# Reading a Mixed Surface: Minibinder Variants on an RNA 2',3'-Cyclic Phosphodiesterase

The target is the RNA 2',3'-cyclic phosphodiesterase from Edaphobacter. Its site poses a mixed chemical problem. A helix offers greasy L60 and A61 next to polar S64 and acidic E65. A neighbouring strand brings A177, basic R178, F179 and P180, and a proline-bearing loop lies close by. A binder has to satisfy grease, charge and exposed backbone at once.

All structures and binding effects here are computed, by scoring interfaces that a model generated; none is measured.

Target sequence: MKMRLFVGIALDPALTDALKRLTASLRRAGDGLRWSSPESWHITLQFLGATDPQCYESLLARLSEIHRPPLAIHLGVPDVFERAGVFHIGVLPSQHLTALERHVVAATALCGIRPEDHPYHPHITLVRSKGHEGRRGLHALLEHLHSPHTLPSFTAHEFLLYQSLPTPTGSRYEIRARFPLSSPPAQ

Starting minibinder sequence: MKRYKAKKSDFKFLLLSKEGNRLKFFVTVNATDEDGKKTTLATSNSIDSKTLTLDDLEKAVRKYLNID

The two are predicted to dock like this:
Amino acid sequence: MKMRLFVGIALDPALTDALKRLTASLRRAGDGLRWSSPESWHITLQFLGATDPQCYESLLARLSEIHRPPLAIHLGVPDVFERAGVFHIGVLPSQHLTALERHVVAATALCGIRPEDHPYHPHITLVRSKGHEGRRGLHALLEHLHSPHTLPSFTAHEFLLYQSLPTPTGSRYEIRARFPLSSPPAQ
Amino acid sequence: MKRYKAKKSDFKFLLLSKEGNRLKFFVTVNATDEDGKKTTLATSNSIDSKTLTLDDLEKAVRKYLNID
């Protein structure tokens, strides 16, 4: 059975709490929307898709070779990806985030993963529409969230290999491996 | 910055090469986080082989991955 995998960064507690408050202020009953749980919130570095189990061990080895420092994450503005039907918070691009994403893509390419050929737009997905009917609800969220909000930054000390597992209500994510963002061991 | 626990038997080393005095390895550790949940930590690194014992290698990896 193929594994559905992606590489990403989890949020720290302070940002998670801030996003819990933000989403609680926006959520309405019967809105035609699918709200992501806080446990699922993440910043994707690369979606790998359906992956053979034989490739999994190669991914662990190749991803483990990435040596990058801890990474400052700064949040941008809420927006909607129209085609995907996704309400999200943007993550500000940075040299360090871009470099990490590039290293991940290069590592997984050595495992036979072909990269997507569109620009990297780091973000945190909060809400998805249920089909076309729900898209009006996404834009209503954006209109309600026009006040300035300062979301806390955080420092990531690892990146993660996630598995996406189907549930009756959508997907849940299981962390399969953790890779440090730090210097190699001394000595 | 998470802290982990793992026994010696939870470490799986793969020795990749030796180039001069540098030993290159890949390791996975089946660790337990602070909430008691199992997780896998992974890193590949190089270390000076001049004074290397298996205990020295494990100690270095424990420090790097924050494992008690």

In the starting model, binder strand 3 does most of the work. The backbones of T40 and A42 hydrogen-bond with the backbone of the target's R178, and S44 bonds with the target's S64. F26 on strand 2 covers the target's L60, A61 and S64, while Y64 and L65 on the binder's helix rest on the target's P180. This design is the first incumbent.

## 1. F26M, S44H, N45L

Tell me what F26M on strand 2, with S44H and N45L on strand 3, does to affinity for the target.

Result: It is predicted to lower it by a large margin, so the incumbent stays. M26 still touches the target's L60 and A61 but loses S64. H44 keeps the serine's contacts and adds a hydrogen bond to the backbone of A61. N45 has only a marginal contact with the target's H67, and L45 has none that lasts. The contacts lost look too small for so large a drop, and the three substitutions cannot be separated.

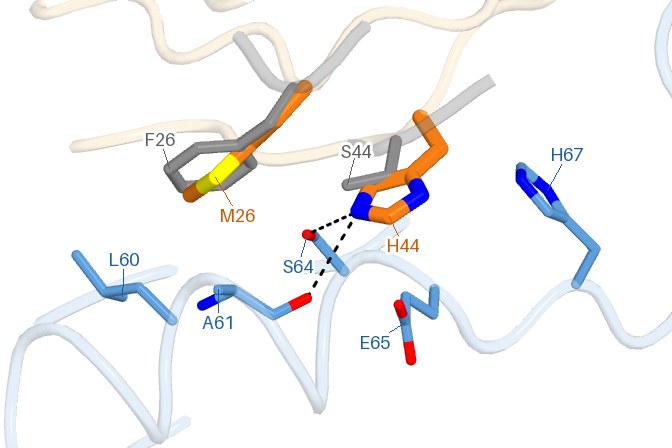
Close-up of S44H and F26M, with old side chains gray, new ones orange and the target's L60, A61, S64, E65 and H67 blue. Each close-up shows one of several predicted models, with close polar atoms joined by dashes; the text goes by what most predictions agree on, which may be fewer bonds.

## 2. Y64N

Does the Y64N variant, changed on the binder's helix, hold on to the target more tightly?

Result: Seemingly not; its predicted grip loosens plainly, and the incumbent stays. Y64 lies against the target's P180 and S182, whereas N64 makes no steady contact. The likely reason is that a small polar side chain cannot replace a broad aromatic ring against proline.

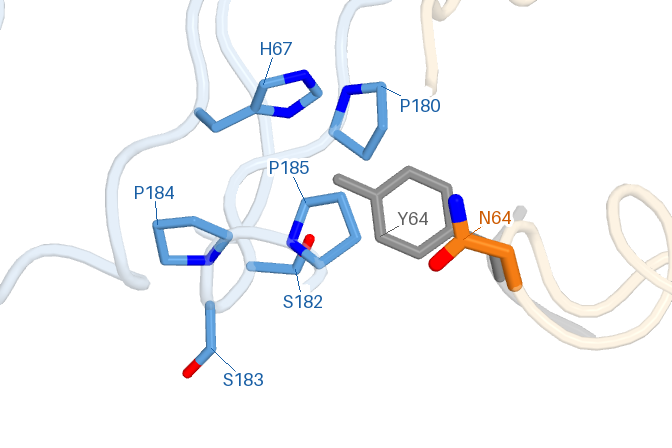
Close-up of Y64N with the target's H67, P180, S182, S183, P184 and P185.

## 3. T43Q

Does T43Q, on strand 3, impair binding of this binder to the target?

Result: Yes, binding is predicted to be plainly impaired, and the incumbent stays. T43 packs against the target's P180; Q43 gives that up for a faint touch on S64. The backbone of S44 gains a hydrogen bond to S64, but M1 loses its contact with the target's H157. Perhaps the longer, more polar glutamine suits the proline less well.

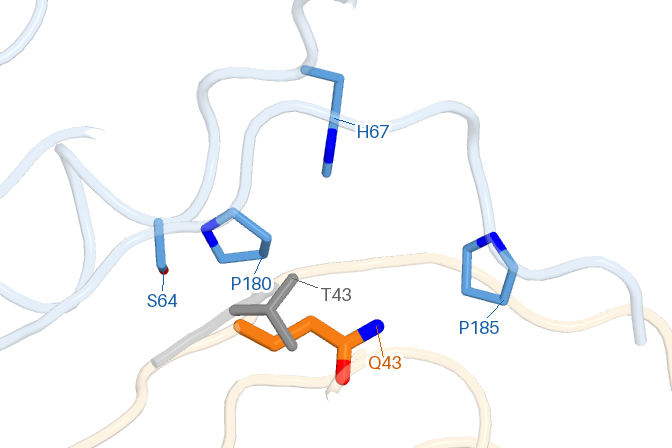
Close-up of T43Q with the target's S64, H67, P180 and P185.

## 4. T40D

Tell me what T40D, in the middle of strand 3, does to affinity for the target.

Result: It is predicted to lower it greatly; the incumbent stays. The backbone pairing with the target's R178 survives, and the listed contacts are otherwise the same, so they do not explain the loss. One inference is that a negative charge is costly to bury beside nonpolar neighbours such as the target's A177.

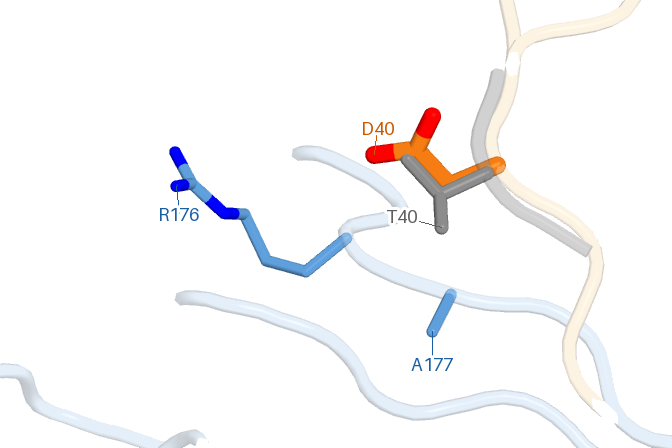
Close-up of T40D with the target's R176 and A177.

## 5. S44Q, L65K

Does the variant with S44Q on strand 3 and L65K on the helix hold on to the target more tightly?

Result: Seemingly not; its predicted grip loosens severely, and the incumbent stays. S44 bonds with the target's S64 and H67 and touches E65, while L65 packs on P180. The model finds no dependable placement for the variant, so its new contacts cannot be read. Swapping greasy leucine for charged lysine beside a proline may contribute, but the pair is not separated.

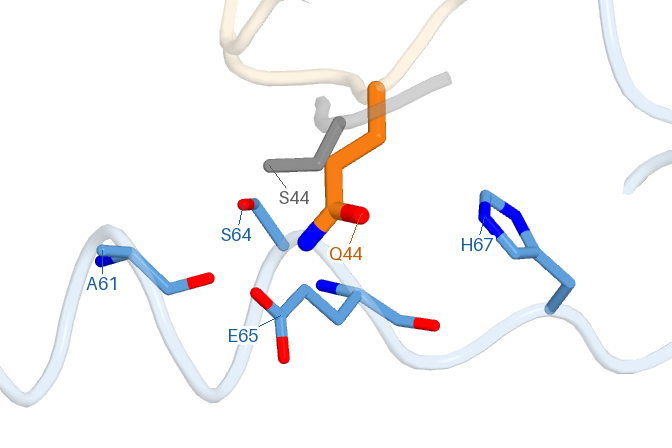
Close-up of S44Q, the variant laid onto the earlier design's pose, with the target's A61, S64, E65 and H67.

## 6. M1R, T40P, L65N

Does the combination of M1R in the N-terminal loop, T40P on strand 3 and L65N on the helix impair binding of this binder to the target?

Result: Yes, binding is predicted to be badly impaired, and the incumbent stays. M1 touches the target's H157, T40 pairs through its backbone with R178, and L65 packs on P180. No trustworthy pose emerges for the variant. Proline lacks the backbone N–H that strands use for pairing, a plausible cause, though the other two substitutions may share the blame.

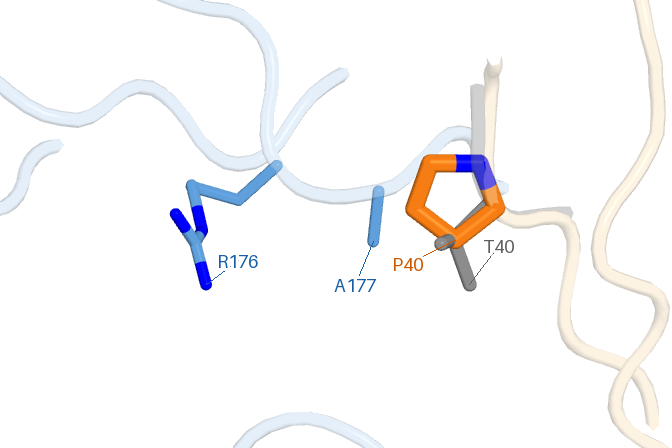
Close-up of T40P, the variant laid onto the earlier design's pose, with the target's R176 and A177.

## 7. K2R, A42E

Tell me what K2R in the N-terminal loop, together with A42E on strand 3, does to affinity for the target.

Result: It is predicted to lower it by a wide margin; the incumbent stays. K2 sits near the target's R178, like charge facing like, and arginine would keep that positive charge. A42 pairs with the backbone of R178 and touches F179. The variant's pose is unreliable, but a larger, charged side chain may not fit where alanine lies against the target.

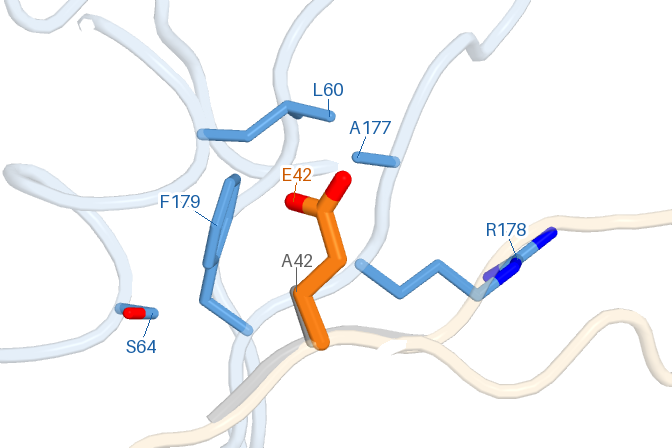
Close-up of A42E, the variant laid onto the earlier design's pose, with the target's L60, S64, A177, R178 and F179.

## 8. T40L

Does the T40L variant, changed on strand 3, hold on to the target more tightly?

Result: Seemingly yes, by a plain predicted margin, and T40L becomes the incumbent. The backbone pairing with the target's R178 is kept, and L40 adds packing on A177. A greasy side chain probably suits this nonpolar neighbour better than threonine does.

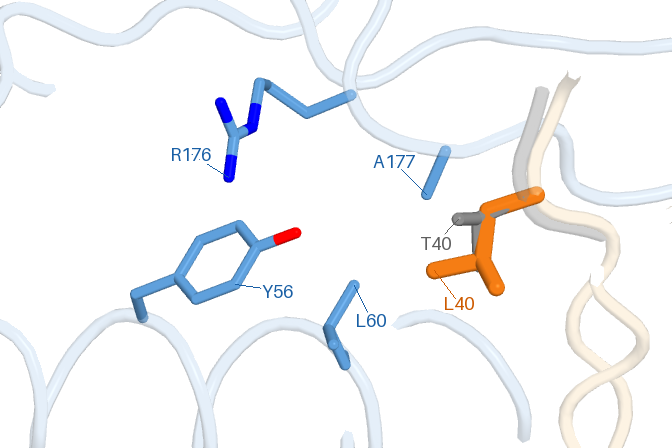
Close-up of T40L with the target's Y56, L60, R176 and A177.

## 9. F13Y, L23E, F26S

Does the combination of F13Y on strand 1 with L23E and F26S on strand 2 impair binding of this binder to the target?

Result: No, it is predicted to improve binding plainly, and all three substitutions join the incumbent. Positions 13 and 23 make no steady target contact before or after. F26 covers L60, A61 and S64, while S26 keeps only A61. Elsewhere, L16 now packs on the target's E65 and K24 forms a salt bridge with it. That opposite-charge pairing may help offset the lost aromatic packing, but no single substitution can take the credit.

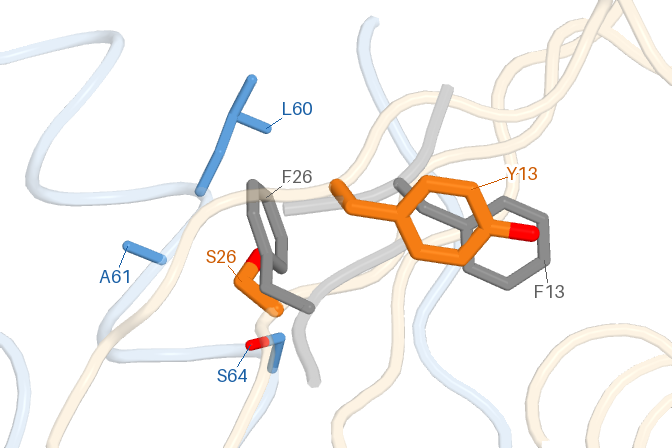
Close-up of F26S and F13Y with the target's L60, A61 and S64.

## 10. S44N, Y64S

Tell me what S44N on strand 3, with Y64S on the helix, does to affinity for the target.

Result: It is predicted to lower it drastically; the incumbent stays. N44 keeps side-chain hydrogen bonds to H67 and the backbone of S64, but the backbone pairing with S64 is gone. Y64 packs on the target's P180, S182, S183, P184 and P185 and bonds with S182; S64 of the binder reaches nothing steadily. K24 also loses its salt bridge with E65, though S26 gains a bond to the target's S64. Losing the tyrosine's broad aromatic surface is a likely factor, not an isolated one.

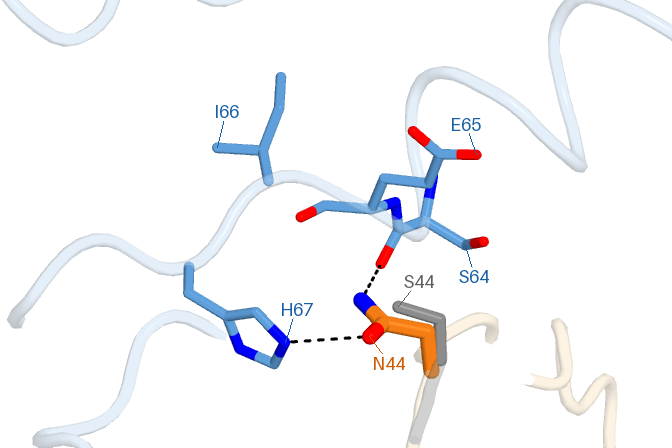
Close-up of S44N with the target's S64, E65, I66 and H67.

## 11. K24Y, L40Y

Does the variant with K24Y on strand 2 and L40Y on strand 3 hold on to the target more tightly?

Result: Seemingly not; its predicted grip loosens plainly, and the incumbent stays. K24 has a salt bridge with the target's E65, and Y24 makes no steady contact. L40 packs on L60 and A177, but Y40 keeps only A177, along with the backbone pairing to R178. New contacts from S46 and I47 to the target's Q187 do not make up the difference. Removing the positive charge opposite E65 is one probable cost.

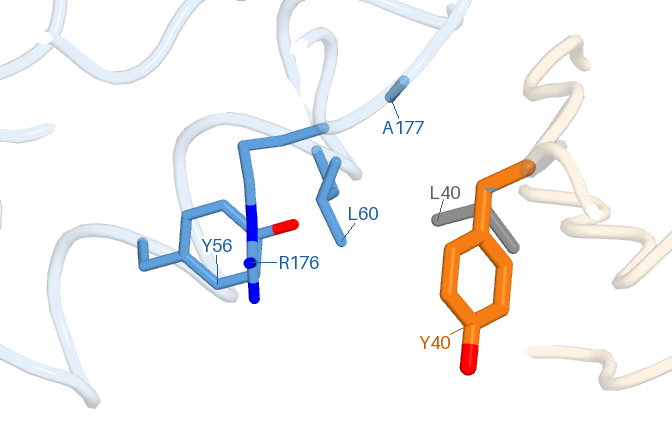
Close-up of L40Y with the target's Y56, L60, R176 and A177.

## 12. A42F, Y64T

Does the pairing of A42F on strand 3 with Y64T on the helix impair binding of this binder to the target?

Result: Yes, binding is predicted to be severely impaired, and the incumbent stays. The binder settles in a different pose. F42 leaves the target's R178 and F179 for L22, P78, L145, H149 and L151, and T64 has only a slight contact with P148. Phenylalanine's bulk may be incompatible with the original placement, though Y64T could also contribute to the shift.

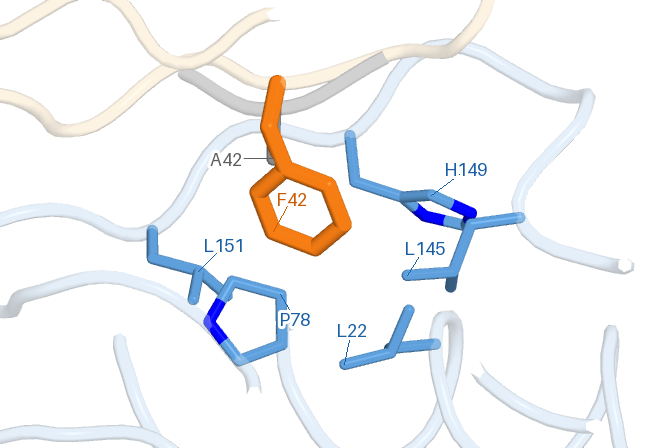
Close-up of A42F, the old binder laid onto the new pose, with the target's L22, P78, L145, H149 and L151.

## 13. A31V, N45Q

Tell me what A31V on strand 2, with N45Q on strand 3, does to affinity for the target.

Result: It is predicted to raise it plainly, and both substitutions enter the incumbent. Position 31 makes no steady target contact either way. N45 hydrogen-bonds to the backbone of the target's P185; Q45 packs on P185 instead, perhaps because its side chain is longer. S26 gains a bond to S64, Y64 gains one to the backbone of S183, and K2 no longer sits near like-charged R178. The two substitutions' shares remain unknown.

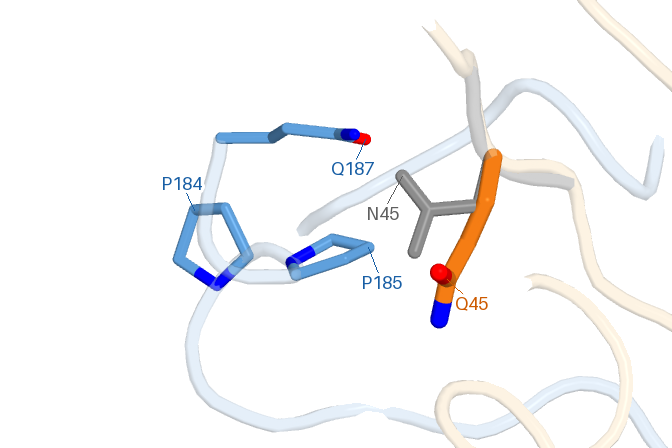
Close-up of N45Q with the target's P184, P185 and Q187.

## 14. L41T, D48Y

Does the variant with L41T and D48Y, both on strand 3, hold on to the target more tightly?

Result: Seemingly not; its predicted grip loosens heavily, and the incumbent stays. L41 packs on the target's R178, while D48 has no steady contact. The variant yields no reliable pose. Threonine's smaller, more polar side chain may cover R178 less well, but D48Y could matter too.

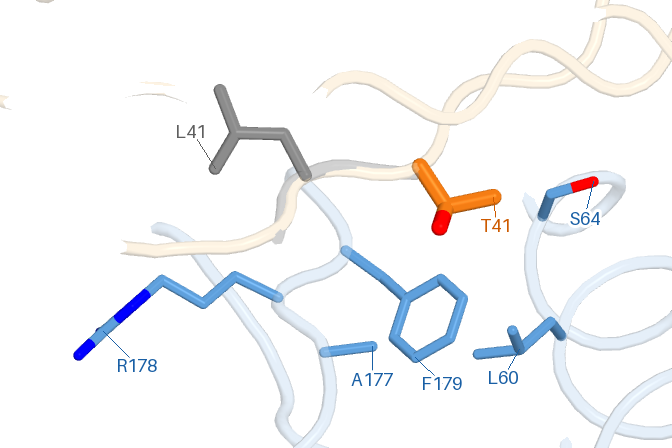
Close-up of L41T, the variant laid onto the earlier design's pose, with the target's L60, S64, A177, R178 and F179.

## 15. L14N, R22D, A42N

Does the combination of L14N on strand 1, R22D on strand 2 and A42N on strand 3 impair binding of this binder to the target?

Result: Yes, binding is predicted to be strongly impaired, and the incumbent stays. L14 only grazes the target's A61, R22 packs on Q187, and A42 pairs with R178 and touches F179. The variant's pose cannot be trusted, so its contacts offer no explanation. Asparagine is larger and more polar than alanine, a possible problem at position 42.

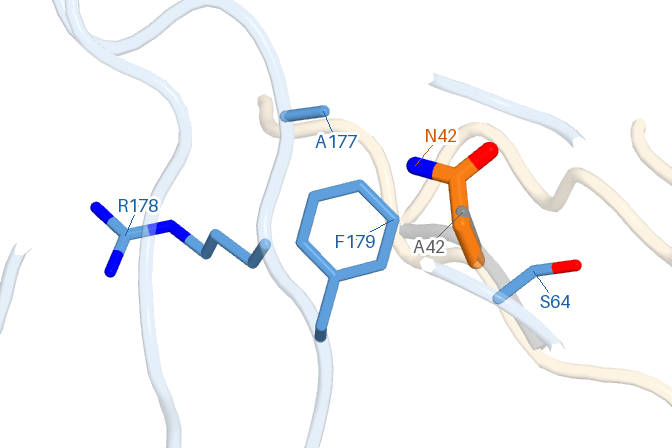
Close-up of A42N with the target's S64, A177, R178 and F179.

## 16. L65F

Tell me what L65F, on the helix, does to affinity for the target.

Result: It is predicted to lower it plainly; the incumbent stays. Both L65 and F65 pack on the target's P180, so the contacts do not account for the loss. The bulkier ring may simply fit less well.

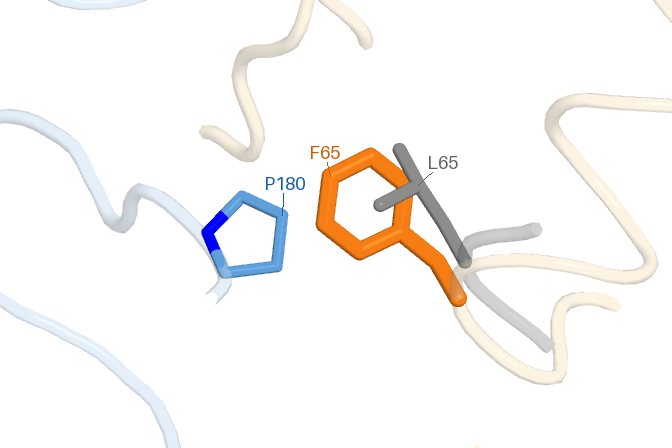
Close-up of L65F with the target's P180.

## The best design

The overall best is the variant from section 13, carrying F13Y, L23E, F26S, A31V, T40L and N45Q. It is predicted to bind far better than the starting design.

Final minibinder sequence: MKRYKAKKSDFKYLLLSKEGNREKFSVTVNVTDEDGKKTLLATSQSIDSKTLTLDDLEKAVRKYLNID

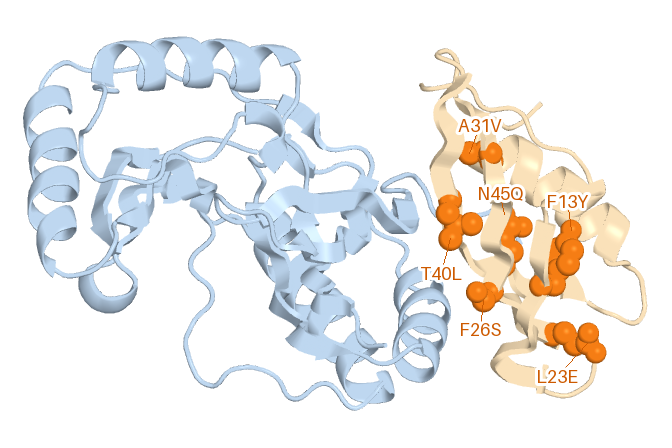
The whole final complex, target pale blue and binder pale orange, with side chains that differ from the start as orange spheres.

## What this target wants from a binder

The predictions favor a binder whose strand 3 pairs with the target's R178 and S64. Position 40 wants a greasy, mid-sized side chain: leucine helps on its own, aspartate hurts on its own, and proline and tyrosine fare poorly in combinations. Position 42 seems to want small alanine, and position 44 small serine; every larger replacement tried there does badly, though always alongside other substitutions. Threonine at 43 is favored over glutamine, and leucine at 41 appears worth keeping.

On the helix, position 64 wants tyrosine's aromatic surface against the prolines and serines; asparagine alone weakens the prediction. Position 65 favors leucine, since even phenylalanine costs affinity in the model. A lysine at 24 gives the target's E65 an opposite charge. Serine at 26 and glutamine at 45 sit in the best design, but their separate contributions are unproven.

Avoid, then, a negative charge at 40, bulk at 42 and 44, and the loss of the tyrosine at 64.